Scientist: The target is the 3'(2'),5'-bisphosphate nucleotidase CysQ from Hyphomicrobiales.

Target sequence: MQVRPQPKTGLTVIASRSHMSDETRDLIAGLPVERLVSAGSSLKFCRLAAGDADLYPRLGRTMEWDTAAGDAVLRAAGGSVETLDGAPLAYGKRNQSHDSDFANPYFIAAGDPKILPRIR

Starting nanobody, numbered sequentially along the chain: QVQLQESGGGLVQPGGSLRLSCSASGSIVLFHSAGWYRQALGKQRELVANIRTFGKTKYIDSVKGRFTISRDNAKNMVYLQMNSLKPEDTAVYFCNAKRKLSPSPSSVPEYWGQGTQVTVSS

This is the structural model for those sequences.
């Protein structure tokens, strides 16, 4: 699988339809979005990795075991997963100041990593 | 790492206008809320105006109709337009923002600017 370059016509964004938060709506509203799509949890990273979507903002609860395999597949395909403040999504997190062990912060996954600086 | 910087304060006569600006060093798109507080000499800091996601605004009663808060996400700016200024509006005005980085309720970092003086006197 290989991610696709950022498309010129606009982004295809994977977003949850059932629990779209105010933060997700604000994020999407600030981007050149051509299409919103939904996918099952296990397929989101694969859709990015295959070049079928460009961006997956996850502004909701996940644990490291929810994301580790998909993250690995996406990175191997040339993609990236970053926290909202620009750090790579980390694994093995223990003794976190504001969350339980292995709980993820919000993150954004991208096919073309060049998309991520535009969002920050 | 997000830094807030106010500008636009100064001395103005009663009835005059000022526009305060708050520049953020990072994207404001992810701010849960941003706003303006003020602190007059010898008084407690008080909310003046707040703007939330989707542009919902709140104002204290004493400034309604005279002050307008707005934001420009592309420029990472929050503005406070202050019209019909009165001597009682004299205070240091502080920009404030809250950013939500995770689902945890305790993970809502709060940021403050250093303040800008607004003085309304004849």
């Amino acid at each position: 699988m290989q991610v696709r370059p950022q498309p010129k016509t606009g982004l295809t964004v994977i977003a949850s339809r059932s629990h779209m938060s105010d933060e997700t709506r604000d994020l999407i509203a600030g981007l050149p979005v051509e299409r919103l799509v939904s996918a099952g949890s296990s397929l989101k990273f694969c859709r990015l990795a295959a070049g079928d979507a460009d961006l997956y903002p996850r502004l909701g609860r996940t644990m490291e075991w929810d994301t580790a395999a998909g993250d690995a597949v996406l990175r191997a395909a040339g993609g990236s997963v970053e926290t909202l403040d620009g750090a790579p999504l980390a694994y093995g997190k223990r003794n976190q100041s504001h969350d339980s062990d292995f709980a993820n912060p919000y993150f954004i996954a991208a096919g073309d990593p060049k998309i991520l600086p535009r969002i920050r | 790492q997000v830094q807030l910087q106010e500008s636009g304060g100064g001395l103005v006569q009663p009835g005059g206008s000022l526009r305060l600006s708050c520049s953020a060093s990072g994207s404001i798109v992810l701010f849960h809320s941003a706003g303006w507080y003020r602190q007059a000499l010898g008084k407690q800091r008080e909310l003046v105006a707040n703007i939330r996601t989707f542009g919902k605004t709140k104002y204290i009663d004493s400034v309604k109709g005279r002050f307008t808060i707005s934001r420009d996400n592309a420029k990472n700016m929050v503005y406070l337009q202050m019209n019909s200024l009165k001597p009682e509006d004299t205070a240091v005005y502080f920009c404030n923002a809250k950013r939500k980085l995770s689902p945890s309720p305790s993970s809502v970092p709060e940021y403050w600017g250093q303040g800008t003086q607004v003085t309304v006197s004849s």

Colleague: Every structure and binding outcome here comes from computation rather than experiment.

Scientist: Could R99->Y + K100->W + S102->F cost the binder some of its grip on the target?

Colleague: Yes, the predicted grip loosens. In the starting CDR3, R99 grazes the target's L84, K100 rests on its Y106 and S102 lies against its P105. With aromatic rings at all three positions, the binder has no reliable placement. The added bulk may not fit, though no single mutation can be blamed. The starting design remains the template.

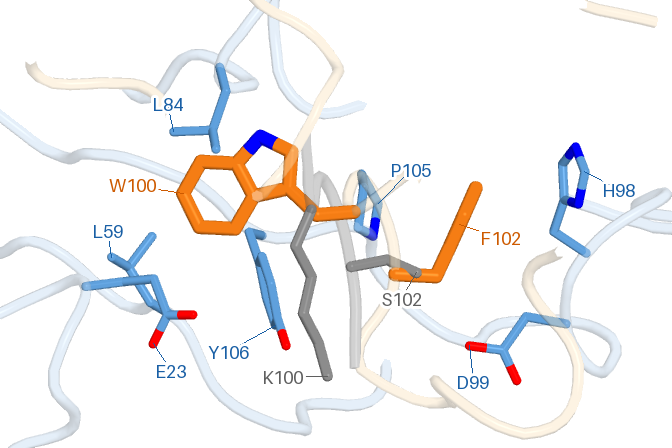
S102->F and K100->W near the target's P105 and Y106, with old side chains gray, new ones orange and target residues blue. Each close-up shows one of several predicted models, with close polar atoms joined by dashes; only those that persist from model to model count as bonds in the text.

Scientist: Is F54->K + R99->H + S104->H a gain or a loss for binding, in your view?

Colleague: Seemingly a loss, going by the prediction. The template's F54, in CDR2, leans on the target's D22 and R25, while its S104 hydrogen-bonds to the backbone of target H98. This variant also has no dependable pose, so there are no new contacts to explain the result. None of the mutations is kept.

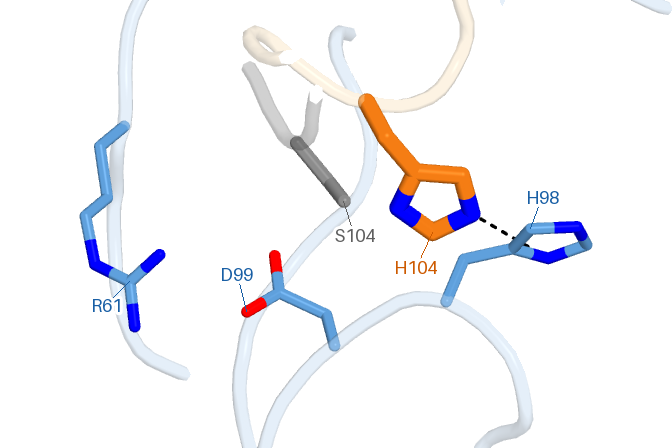
S104->H beside the target's R61, H98 and D99.

Scientist: Comment on whether P109->R favours or disfavours binding.

Colleague: It favours predicted binding. The CDR3 proline has no lasting contact, whereas arginine forms a salt bridge with the target's D85. The binder's R99 now pairs with D85 too, its L101 settles against that residue, and its S102 hydrogen-bonds to target D99, although its S106 loses a bond to the backbone of target H98. Either the charge or a loop freed from proline could be responsible. This becomes the template.

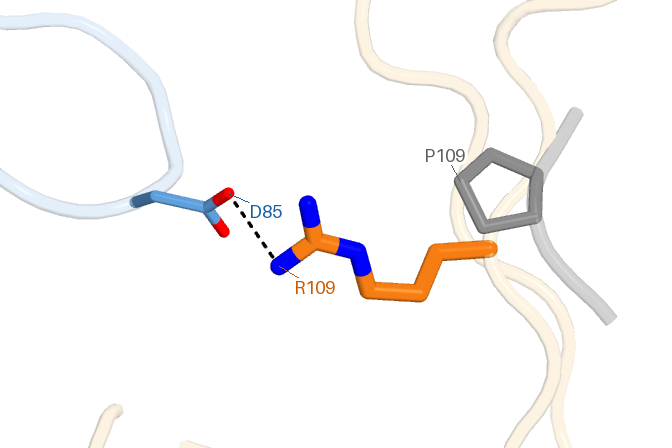
P109->R with the target's D85.

Scientist: Does R109->A leave binding unchanged?

Colleague: Yes, about unchanged in the prediction. Alanine makes no steady contact, and the binder's R99 and L101 also let go of target D85, while its S107 gains contact with target H98. Since the salt bridges go at little cost, I infer that the earlier gain may owe more to removing proline than to adding charge. The template keeps R109.

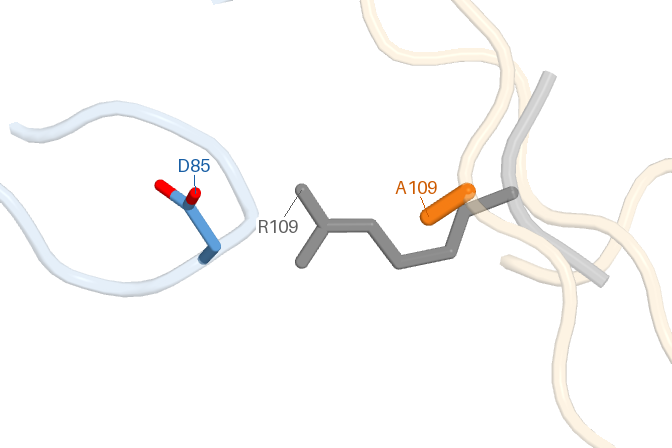
R109->A with the target's D85.

Scientist: Is binding worse or better with K100->R?

Colleague: Neither; computed binding is much the same. Both side chains lie against the target's Y106. Each is long and positively charged, which suits an aromatic ring, so they seem interchangeable here. K100 stays.

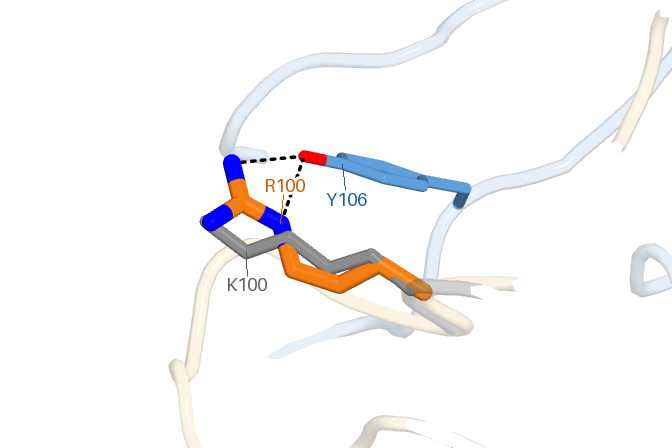
K100->R against the target's Y106.

Scientist: Could S27->T weaken the binder's hold?

Colleague: No, the predicted hold stays about as before. This CDR1 serine touches the target's R120. Threonine keeps that contact and adds a hydrogen bond between the two backbones, while the binder's F54 loses its backbone bond to target D26. The extra methyl seems tolerated without benefit, and S27 stays.

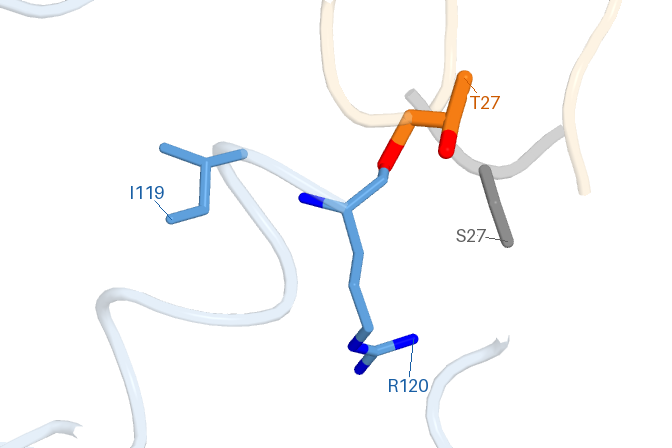
S27->T beside the target's I119 and R120.

Scientist: Would you call F54->G a gain or a loss?

Colleague: A large predicted gain. Glycine gives up the ring's contacts with the target's D22 and R25 but retains the backbone hydrogen bond to D26. The binder's R99 also gains a bond to the backbone of target L84. Perhaps the ring sits poorly against this charged helical patch, and glycine's small size and flexibility let CDR2 settle. This is the new template.

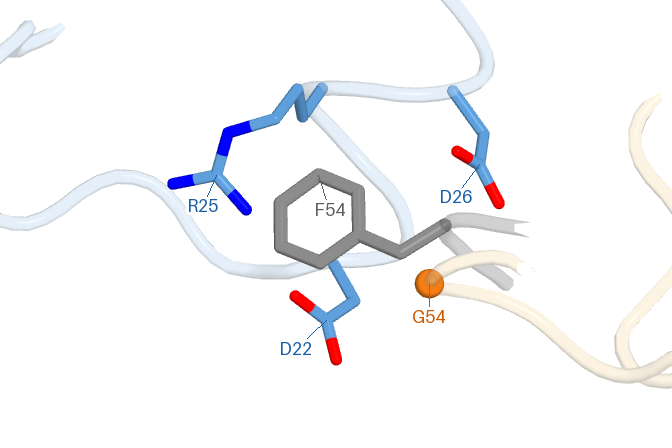
F54->G beside the target's D22, R25 and D26.

Scientist: Tell me whether V29->L + T57->L + S107->H favours or disfavours binding.

Colleague: It favours binding in the model. In CDR1, V29 only brushes the target's I119, whereas the longer leucine reaches its L27, G30 and L31, a largely nonpolar surface. In CDR3, histidine makes fuller contact with target H98 than serine does. CDR2 position 57 has no steady contact either way.

The binder also gains hydrogen bonds from S27 to the backbone of target I119 and from H32 to target E23, while losing one from N73 to the backbone of target D26. Better nonpolar packing is a plausible reason, but the credit is shared, and all three mutations enter the template.

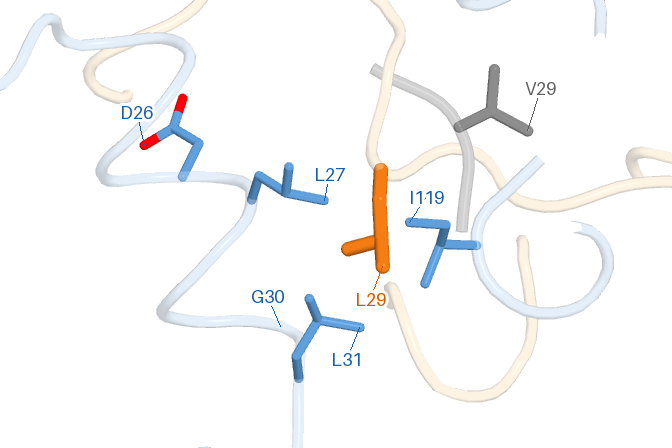
V29->L among the target's L27, G30, L31 and I119.

Scientist: On this template, does K100->R leave binding unchanged?

Colleague: Yes, predicted binding hardly moves. The arginine now trades lysine's contact with the target's Y106 for a salt bridge with its E23. An exposed charge pair competes with water, so the exchange may simply be an even one. K100 stays.

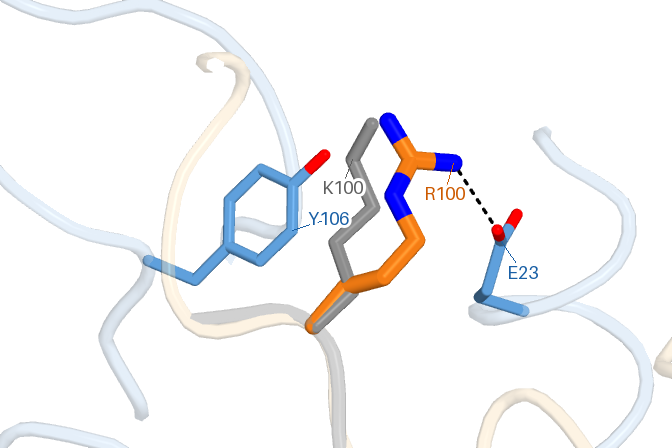
K100->R with the target's E23 and Y106.

Scientist: Is binding worse or better with S102->I?

Colleague: Far worse, as predicted here. Serine hydrogen-bonds to the target's D99 and touches its P105. Isoleucine contacts H98, D99 and P105 but has no hydroxyl to offer the aspartate. The binder's S104 and S106 also lose hydrogen bonds to target H98, and its H32 loses the one to E23. A branched, nonpolar group probably disrupts this polar network, which fits the earlier loss with the variant containing phenylalanine here. S102 stays.

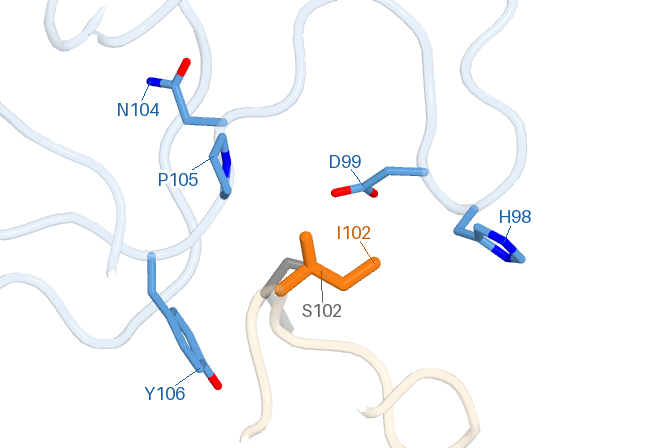
S102->I among the target's H98, D99, P105 and Y106.

Scientist: Could K58->N cost the binder any grip?

Colleague: No, the modelled grip stays about the same. Neither residue at this CDR2 position has a sustained contact with the target, so removing the charge presumably matters little. The template keeps K58.

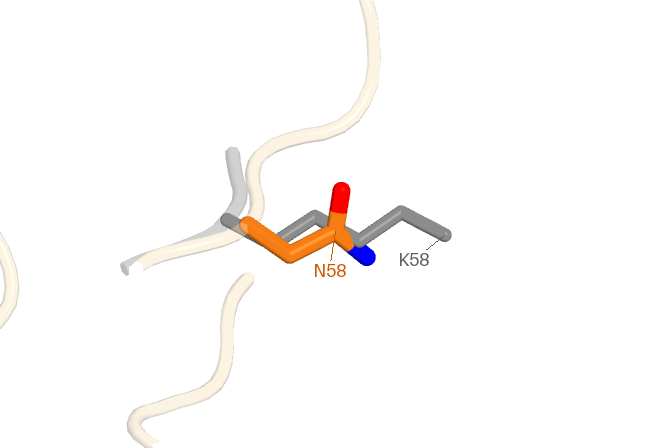
K58->N, with no target residue near enough to be drawn.

Scientist: Do you see Y111->N as a gain or a loss?

Colleague: Seemingly a loss for predicted binding. This CDR3 tyrosine only skims the target's D85, and asparagine has no steady contact. Further away, the binder's H32 loses its bond to target E23, and its T53 and K56 lose their contact and salt bridge with target D22. The ring may help support the binder's loops, but its own contacts do not explain the result. Y111 stays.

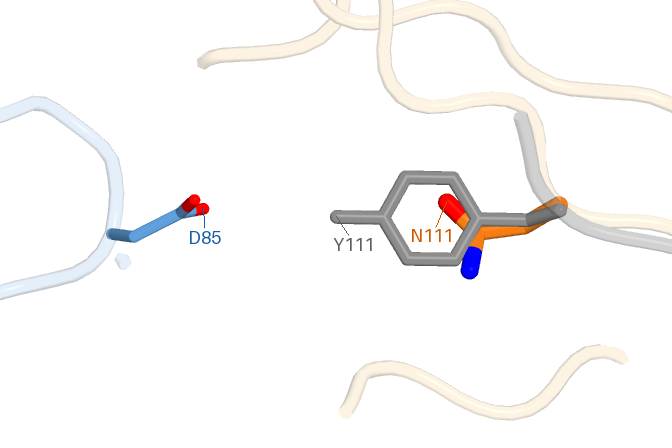
Y111->N near the target's D85.

Scientist: Comment on whether G26->V + S27->K + L30->N helps or hinders binding.

Colleague: It hinders predicted binding. In the template's CDR1, L30 nestles among the target's L27, L84, I108, I119 and R120, while asparagine merely grazes L27. Lysine loses S27's hydrogen bonds to the backbones of target I119 and R120. Valine touches R120 more than glycine does, but the binder's L29 slips off target G30 and L31. A polar residue in that greasy patch is a likely culprit, though the mutations cannot be separated. The template stands.

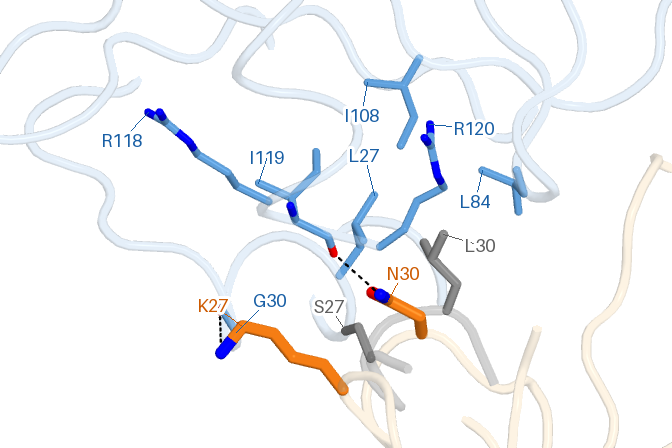
L30->N and S27->K near the target's L27, L84, I108, I119 and R120.

Scientist: Does H107->N leave binding unchanged?

Colleague: Yes, essentially unchanged by prediction. Asparagine keeps the contact with the target's H98 and adds a hydrogen bond to its D99, to no clear benefit. The histidine ring is apparently not essential, and the template keeps H107.

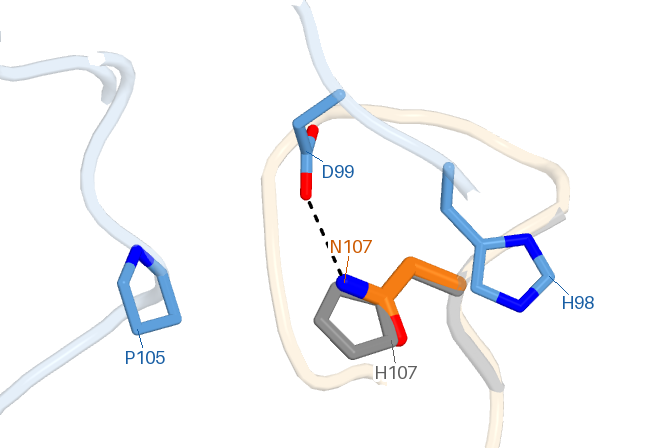
H107->N beside the target's H98, D99 and P105.

Scientist: Is binding worse or better with S106->G?

Colleague: Neither; expected binding is about the same. This CDR3 serine hydrogen-bonds to the target's H98 through both backbone and side chain, and glycine leaves only a faint contact. The binder's S104 gains a bond to target D99, which may compensate. S106 stays.

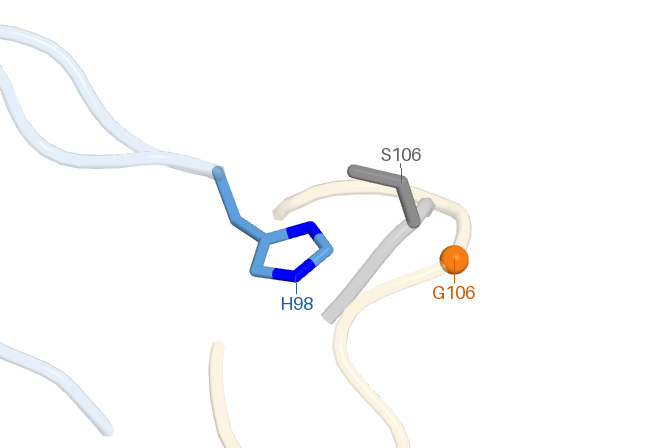
S106->G beside the target's H98.

Scientist: Could G54->D + K100->L + S106->I loosen the binder's grip?

Colleague: Yes, the predicted grip loosens greatly. Aspartate loses G54's backbone bond to the target's D26 and puts negative charge near an acidic helix. Leucine still rests on target Y106, while isoleucine replaces S106's hydrogen bonds to target H98 with simple contact. The binder's H107 gains a bond to H98, but its S27 loses those to target I119 and R120. Repulsion at position 54 is plausible, though no mutation is isolated. None is kept.

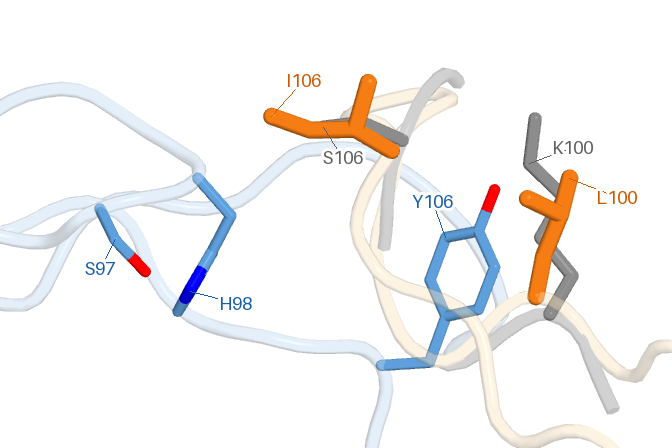
S106->I and K100->L near the target's S97, H98 and Y106.

Scientist: Which design comes out best overall?

Colleague: The template carrying V29->L + F54->G + T57->L + S107->H + P109->R. Its modelled interface is confident, and it is predicted to bind far better than the start.

Final sequence: QVQLQESGGGLVQPGGSLRLSCSASGSILLFHSAGWYRQALGKQRELVANIRTGGKLKYIDSVKGRFTISRDNAKNMVYLQMNSLKPEDTAVYFCNAKRKLSPSPSHVREYWGQGTQVTVSS

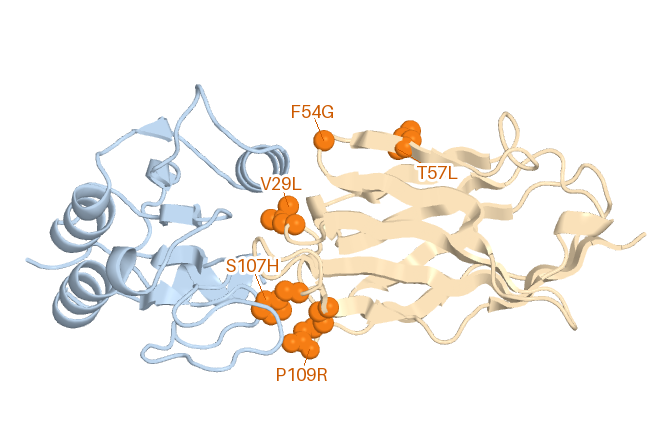
The final complex, with the target pale blue, the binder pale orange and side chains that differ from the start as orange spheres.

Scientist: What does this target want from a binder?

Colleague: In CDR1, the predictions favour leucines at 29 and 30 against the target's nonpolar surface around L27, L31, L84 and I119, with serine or threonine at 27 beside target R120. That evidence comes partly from combined mutations. In CDR2, they strongly favour glycine over phenylalanine at 54, with its backbone bonded to target D26 and the binder's K56 paired with target D22.

In CDR3, they favour a small polar serine at 102 facing target D99, while the binder's L101 bonds backbone to backbone with target Y106. Lysine or arginine serves at 100, and arginine or alanine at 109 in preference to proline. Tyrosine is worth keeping at 111. Binder positions 58, 106 and 107 tolerate the single changes tried.

The predictions argue against nonpolar bulk at 102 and, less certainly, against charged side chains at 54, a polar one at 30, or several aromatic rings together in CDR3. An added salt bridge or hydrogen bond alone is no assurance of better predicted binding.